Engineer: A tryptophan ringed by acidic and basic side chains marks the site on our target, enterobactin synthase component D from Hymenobacter.

Target sequence: MPLHRLLRLSPTAVLGLWHRTETAAALGALLPAEAPYAALLPPTAGPERQGQWLAGRVLAHAVAAALWPGAPALWVRNDAATGRPSLGGPGVPAGAVVSLSHSGVWAAALLATGGRVGVDVELVRDKARRIATKFLSATELAAAQAVATDAHFTLLWSAKETLYKLAERRGLIFKEQLLLEPFDQAPAGEIPMVLCLAEGQSRHRICYFQPAAGYVLTHCWEPGAPIDTP

Starting minibinder, 77 residues: DSDEEELRAMYEEIEEVFEEFGVEFDYDFEDFKEFVDDGDMEFFMILMMYSARKKLRGNYQEFVYDLQKVADKYRYL

In silico complex, binder last:
Amino acid sequence: MPLHRLLRLSPTAVLGLWHRTETAAALGALLPAEAPYAALLPPTAGPERQGQWLAGRVLAHAVAAALWPGAPALWVRNDAATGRPSLGGPGVPAGAVVSLSHSGVWAAALLATGGRVGVDVELVRDKARRIATKFLSATELAAAQAVATDAHFTLLWSAKETLYKLAERRGLIFKEQLLLEPFDQAPAGEIPMVLCLAEGQSRHRICYFQPAAGYVLTHCWEPGAPIDTP
Amino acid sequence: DSDEEELRAMYEEIEEVFEEFGVEFDYDFEDFKEFVDDGDMEFFMILMMYSARKKLRGNYQEFVYDLQKVADKYRYL
Repeated sequence: MPLHRLLRLSPTAVLGLWHRTETAAALGALLPAEAPYAALLPPTAGPERQGQWLAGRVLAHAVAAALWPGAPALWVRNDAATGRPSLGGPGVPAGAVVSLSHSGVWAAALLATGGRVGVDVELVRDKARRIATKFLSATELAAAQAVATDAHFTLLWSAKETLYKLAERRGLIFKEQLLLEPFDQAPAGEIPMVLCLAEGQSRHRICYFQPAAGYVLTHCWEPGAPIDTP
Repeated sequence: DSDEEELRAMYEEIEEVFEEFGVEFDYDFEDFKEFVDDGDMEFFMILMMYSARKKLRGNYQEFVYDLQKVADKYRYL
């Protein structure tokens, strides 16, 4: 199923999943004609990369339609220097945020009216275990090795990616600045984490579940400070 | 196909930057493809830049600059 899931986290935050079975051309046809995606699509990308790129945008529009009825005129854009996704267009609600992720044929998107967001979808494989010494502190590595599954290492990697995205900072050191705290293992749950910045530490909860067999999804949405407007 | 050619070209350019600075690059092309397929390329590059930091000292900024140029060239992979 193309649109696999829409998960409403709150009245102002929606997470979506897309299972790509479509060609790049079919995905392109699903996008709003007035959005600038034909000009934005990387011309050097082959069919697989174009498919991943387009599926993320199609999903973002599906999530936006669920979050903001009336289909405001908006589109996904990327920061020229960092590549980070954001929302552009005349219909973008003030403070609206987006996070995108893909792994193989799966795409994830988290949109919210305000605050900060992060989302990550990962295929479970031995990749995270092979690089564990590069992204886990010594304490974190010892705890992860006591569990010693590819699913567990993949979950920890995904959680750090999601916190990295939430932080909206470049060059964070995974094993020093994106710190895991102990948690009870379950198919779905939350991971307490600490973000360590020069200006101080902050605590976050990274939600996770298994969106499909052999996959992990992590996400975080932190609403901004309540707006006390008259 | 064209994605495979672009992936191999990017991989070889990264490998050349590591070799120029005398930093060991511990990943083969199949490892590299896994990170790209998973949408993890940016985070993979961050880990690699960090692992070189202590070894390179005064040359680190030049290393990061050269790697960032490769990343910018292939940002669509």

Analyst: All structures and binding changes here are computed, with nothing measured at the bench. Every mutation is in the binder, and each trial is compared with the baseline, the best design so far.

Engineer: If we make E34Q+D37Q+Y50G+Y76Q, do we lose affinity?

Analyst: Yes, predicted affinity falls. In helix 2, E34 and D37 form salt bridges with target R130 and R49, which neutral glutamines cannot keep. Glycine in helix 3 gives up Y50's packing on target I173 and hydrogen bond to E176, while loop residue 76 shifts from target P42 to T44. Lost charge pairing and lost bulk may both matter.

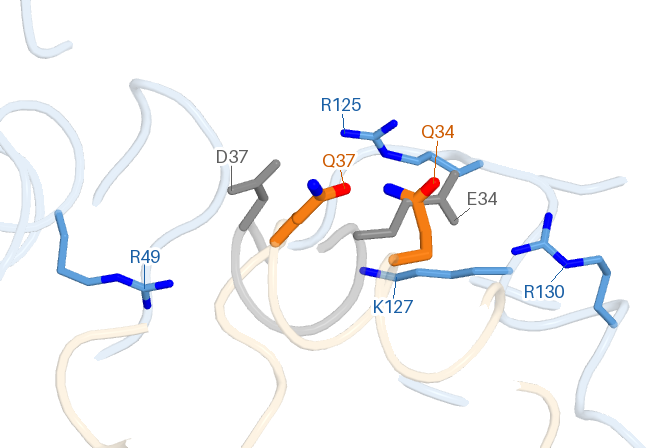
E34Q and D37Q near target R49, R125, K127 and R130, with old side chains gray, new ones orange and target residues blue. Here and below, any dashes link polar atoms that lie close in one sampled model; some don't hold up in repeat predictions, and the text doesn't count them.

Engineer: Before I put V36A+G39R+Y76R+L77F on the order sheet, does it hurt binding?

Analyst: Yes, predicted binding suffers badly, and no reliable complex emerges. In the baseline, V36 in helix 2 rests on target R49 and Y76 on P42, while loop residues G39 and L77 only graze the target. Added arginines may suit this largely basic surface poorly.

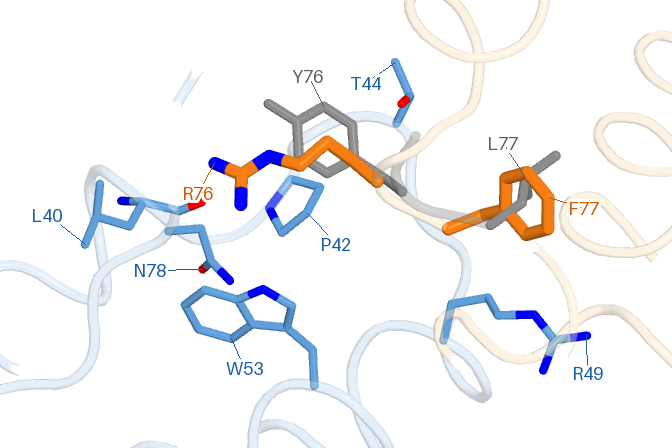
Y76R and L77F laid onto the earlier pose, near target P42, T44, R49 and W53.

Engineer: Classify the effect of F43Q+I46D+L77N on binding: increased, decreased or unchanged?

Analyst: Sharply decreased in the prediction, with no dependable pose. F43 in helix 3 nestles among target W157, E161, Y164, K165 and F174, and nearby I46 leans on Y164 and F174. Making both polar plausibly strips the cover from this aromatic patch.

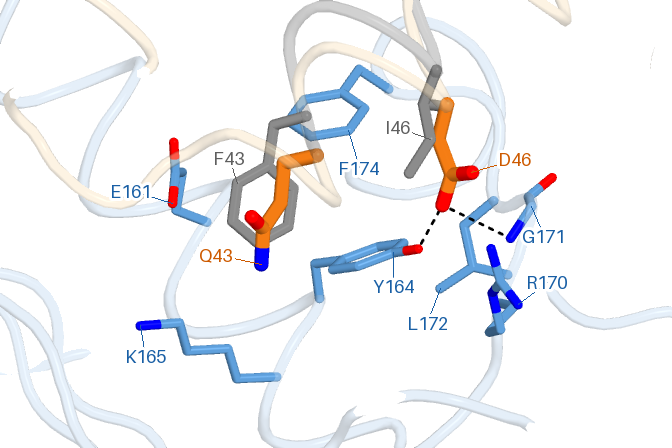
F43Q and I46D near target E161, Y164, K165 and F174.

Engineer: Will I46D+Q68Y+L77N let the binder engage the target more strongly?

Analyst: No, it is modelled to bind far less strongly, and its placement is uncertain even with F43 intact. Q68 in helix 4 only brushes target R170, so losing I46's packing is the obvious suspect, but nothing isolates it.

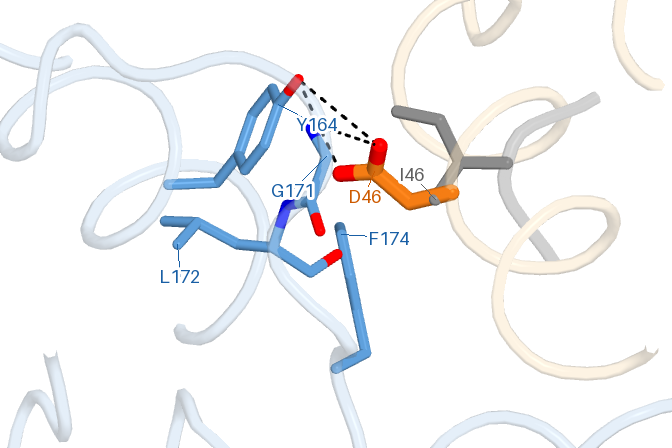
I46D near target Y164, G171, L172 and F174.

Engineer: Quick sanity check on D3F+V36L+D40A+L77R: gain, loss or wash?

Analyst: A predicted loss, with a changed pose. In helix 1, F3 still lies against target R49 but lacks D3's hydrogen bonds to the backbone of G46 and E48. L36 finds no steady partner, and R77 only skims the surface. Alanine in helix 3 drops D40's salt bridge to target K127 and hydrogen bond to W157.

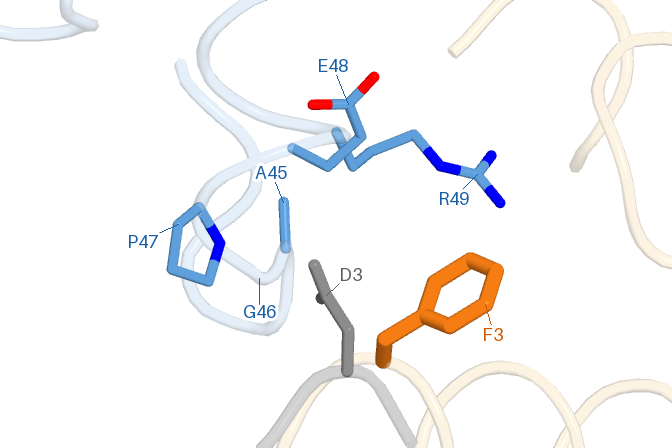
D3F near target G46, E48 and R49.

Engineer: Label the D3H+F35V+D38W+F43M variant as gain, loss or neutral.

Analyst: A large computed loss, without a credible docking. In helix 2, F35 covers target K127 and I131, and D38 pairs with R125 and K127. Valine offers less surface and tryptophan no charge, and the contacts of binder D3 and F43 are disturbed too.

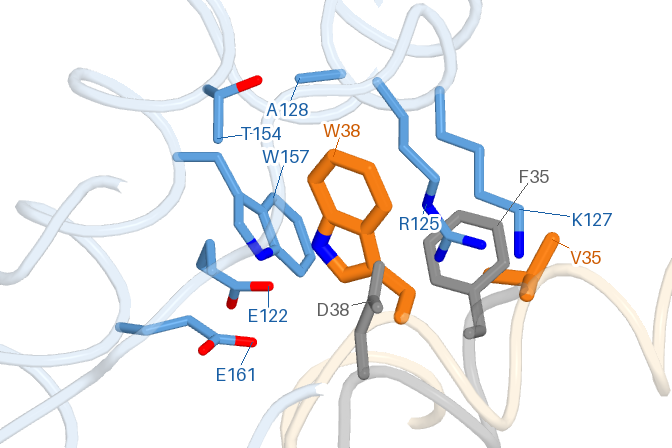
D38W and F35V near target E122, R125, K127 and W157.

Engineer: If we make E34L+D40Y+I46S+L77Q, does affinity drop?

Analyst: Yes, steeply in the prediction, and the binder has no convincing position. The acids that pair with target R130 and K127 are gone, and serine trims the packing at binder position 46. Tyrosine may also crowd the charged pocket around D40.

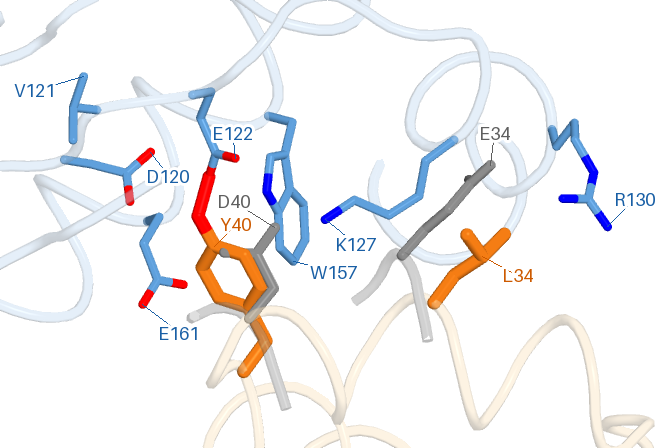
D40Y and E34L near target D120, E122, K127, R130 and E161.

Engineer: Before I order Y27F+E34S+E42R+Y76K, would it hurt binding?

Analyst: Yes, binding is expected to suffer greatly. Loop residue F27 keeps the tyrosine's contacts with target I131 and K134, and K76 still meets P42. In helix 3, R42 gains a hydrogen bond to the backbone of target T82. S34 loses the salt bridge to target R130. The binder becomes much less negative, which may matter, but the contacts alone don't explain so large a fall.

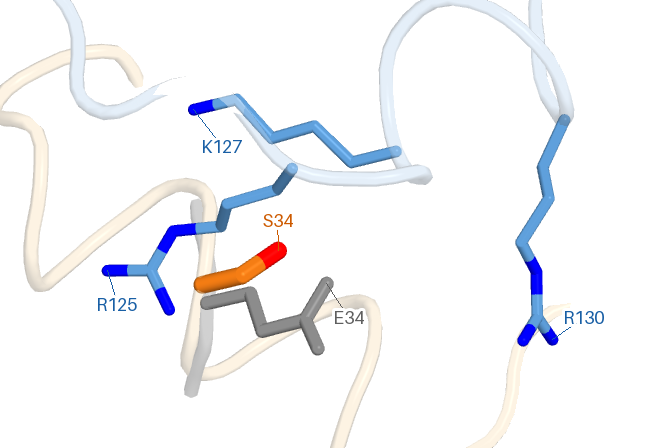
E34S near target R125, K127 and R130.

Engineer: Is binding increased, decreased or unchanged with D38P+S51R+R75F?

Analyst: Greatly decreased, as modelled, with no trustworthy pose. Proline removes the acid that bridges target R125 and K127 and may distort the end of helix 2. S51R puts a positive charge near target K134 from helix 3, and R75F replaces a loop residue that hydrogen bonds to the backbone of target A80.

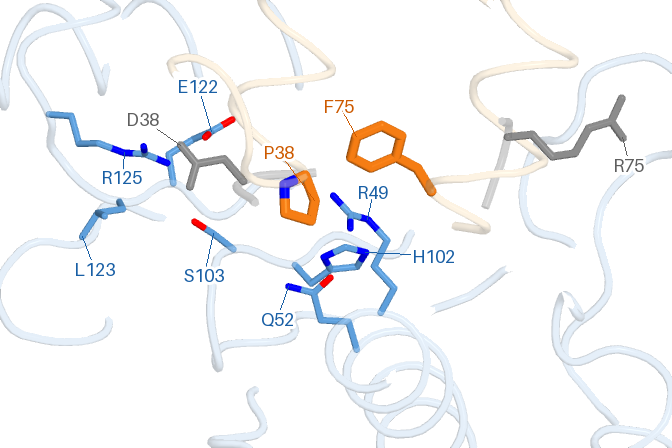
D38P and R75F near target R49, S103, E122 and R125.

Engineer: Will D40Q+Y76V+L77N make the binder engage more strongly?

Analyst: Yes, more strongly in the prediction, so all three mutations enter the baseline. D40 pairs with target K127 but sits close to the acids D120, E122 and E161. Neutral Q40 instead hydrogen bonds to E122, K127 and E161, since an amide can both donate and accept. V76 lets go of target P42, and N77 makes only glancing contact. Binder D3 also gains a salt bridge to target R49. Relief of repulsion is a likely explanation, though D40Q is not tested alone, and the variants with alanine or tyrosine there suggest that removing the charge is no guarantee.

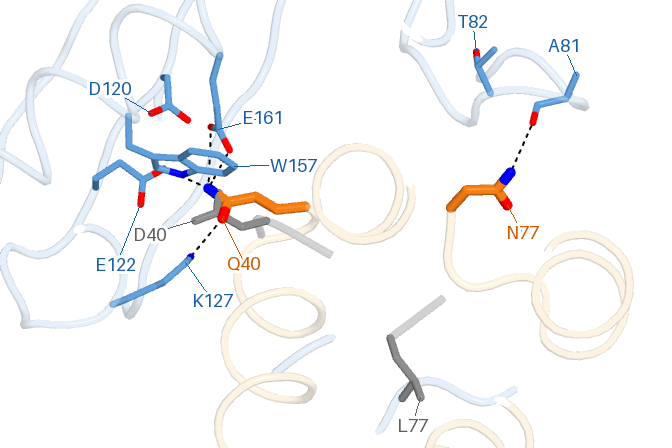
D40Q and L77N with target T82, D120, E122, K127 and E161.

Engineer: Quick check on D3E+G39N+L47M: gain, loss or wash?

Analyst: A heavy predicted loss, leaving the pose unresolved. D3 bonds to target G46 and R49, G39 lies close to H102, and L47 in helix 3 fits against K134, F135 and W157. The mutations look mild, but longer side chains or the loss of glycine's flexibility could spoil a close fit.

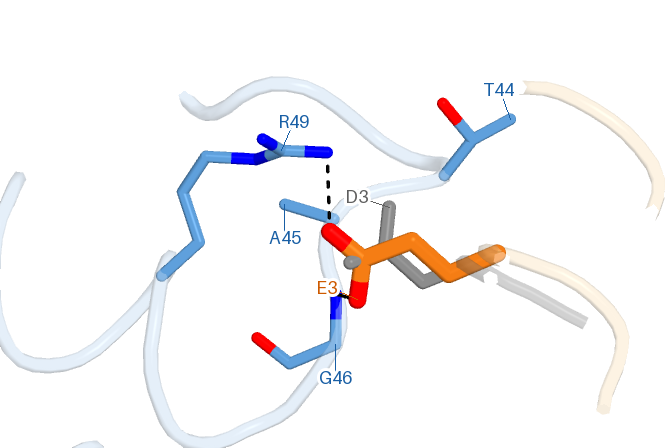
D3E near target T44, A45, G46 and R49.

Engineer: How would you label E6L+E34D+I46D+Q68Y: gain, loss or neutral?

Analyst: A large predicted gain, and all four join the baseline. In helix 1, L6 packs against target T44, which E6 hardly reaches. The shorter D34 keeps the salt bridge to target R130 and adds one to R125. D46 trades hydrophobic packing for a hydrogen bond to target Y164, and Y68 merely grazes R170. Elsewhere, binder E42 pairs with target R170 and Q40 bonds to D120.

Engineer: Don't I46D and Q68Y also appear together in an earlier trial?

Analyst: They do, in a variant predicted to be much weaker. This one also has L6, D34, Q40 and V76, so their effect probably depends on context. No single mutation can take the credit.

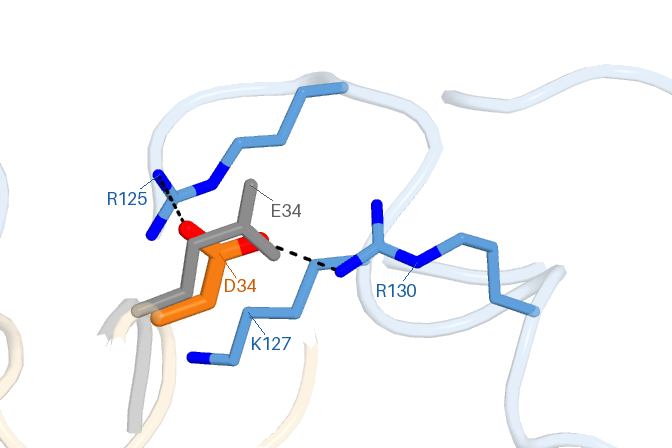
E34D near target R125, K127 and R130.

Engineer: If we make F35M+F43Q+Y50D, do we lose affinity?

Analyst: Yes, computed affinity falls a long way and the binder shifts. The baseline sets F35 against target K127, I131 and W157, F43 in the aromatic patch, and Y50 along I173, K175 and E176. None of the replacements holds a steady contact, suggesting these rings together help seat the binder.

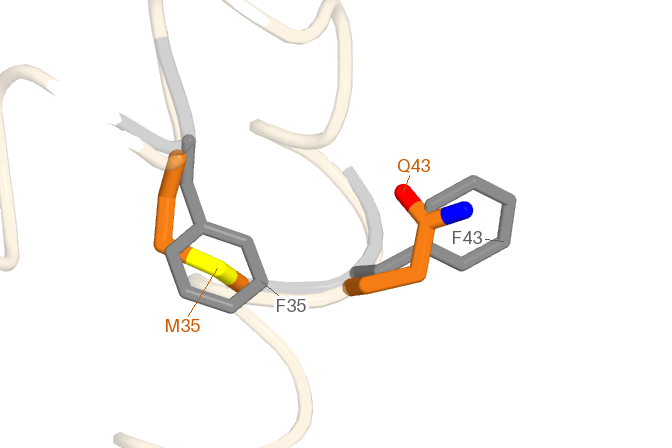
F43Q and F35M, with the old binder laid onto the new pose and no target residue close enough to draw.

Engineer: Before G39K+F43L+S51A goes on the order sheet, does it hurt binding?

Analyst: Yes, severely in the prediction, and no reliable arrangement appears. Leucine stays hydrophobic but lacks F43's broad face against target W157, Y164 and F174. Lysine adds bulk and charge near target H102, while S51 has little contact to lose. Either of the first two could be responsible.

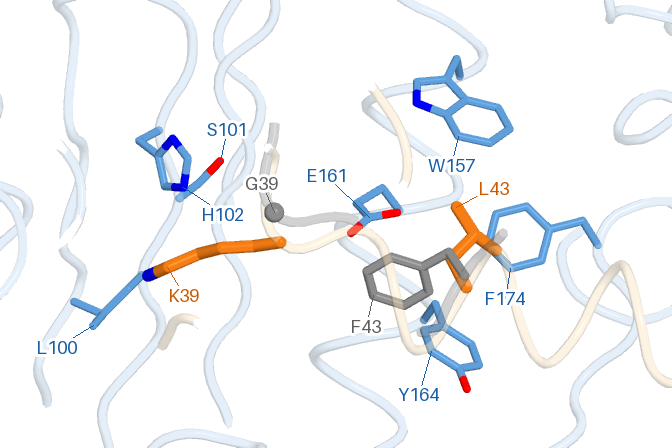
F43L and G39K near target H102, W157, Y164 and F174.

Engineer: Classify D26E+D38A+F43L+D46Y: is binding increased, decreased or unchanged?

Analyst: Decreased, as computed, and the pose changes. Loop residue D26 pairs with target K134, D38 with R125 and K127, and D46 bonds to Y164. None of the four new side chains keeps a steady contact, though with the binder displaced that cannot tell us which mutation matters most.

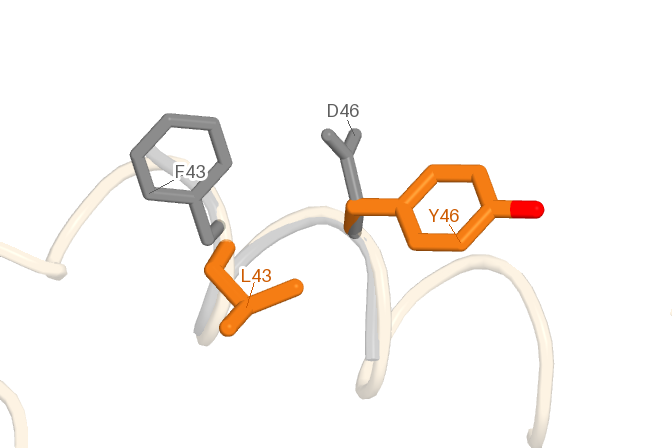
F43L and D46Y, with the old binder laid onto the new pose and no target residue near enough to show.

Engineer: Will D3G+E30D+F35L+D37E let the binder engage more strongly?

Analyst: No, far less strongly by prediction. G3 loses the links to target G46 and R49. In helix 2, D30 scarcely reaches target R130, L35 only brushes I131, and E37 lacks D37's backbone hydrogen bond to H102. Preserving charge or hydrophobicity may not suffice when reach and shape change.

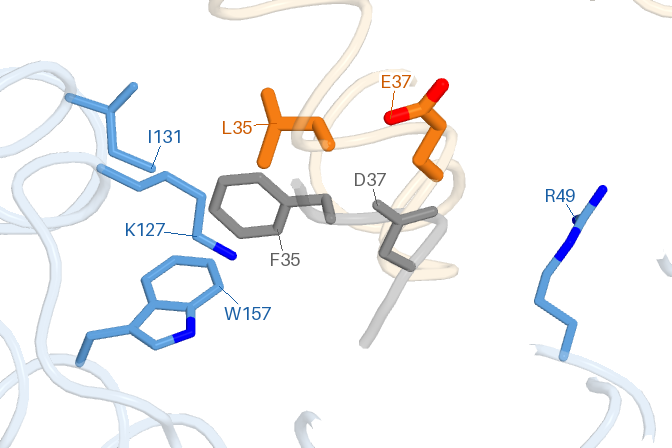
F35L and D37E near target R49, K127, I131 and W157.

Engineer: Which design comes out best overall?

Analyst: The one carrying E6L+E34D+D40Q+I46D+Q68Y+Y76V+L77N. It is predicted to bind far better than the start, with a confidently modelled interface.

Final sequence: DSDEELLRAMYEEIEEVFEEFGVEFDYDFEDFKDFVDDGQMEFFMDLMMYSARKKLRGNYQEFVYDLYKVADKYRVN

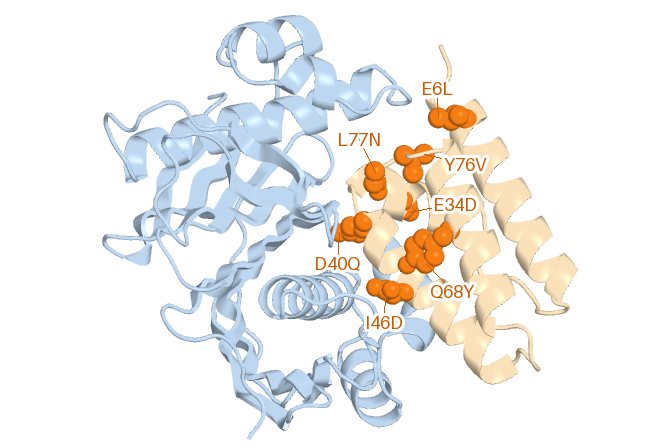
The final complex, target pale blue and binder pale orange, with side chains that differ from the start as orange spheres.

Engineer: So what does this target want from a binder?

Analyst: The predictions favor a hydrophobic core bordered by acids, although these mutations all come in groups. Binder F35, F43 and L47 cover the region around target I131, W157, Y164 and F174, flanked by Y27 and Y50. Binder D31, D34 and D38 meet the target's basic cluster of R125, K127 and R130, while D3, D26 and E42 pair with R49, K134, and R84 and R170, respectively.

At binder position 40, facing the target's acidic pocket, they favor a neutral amide that can hydrogen bond. Leucine at 6 and aspartate at 46 fit in the final context. They argue against replacing the phenylalanines at 35 and 43, neutralizing the acids at 34 and 38, enlarging G39, or adding positive charge beside the target's lysines and arginines.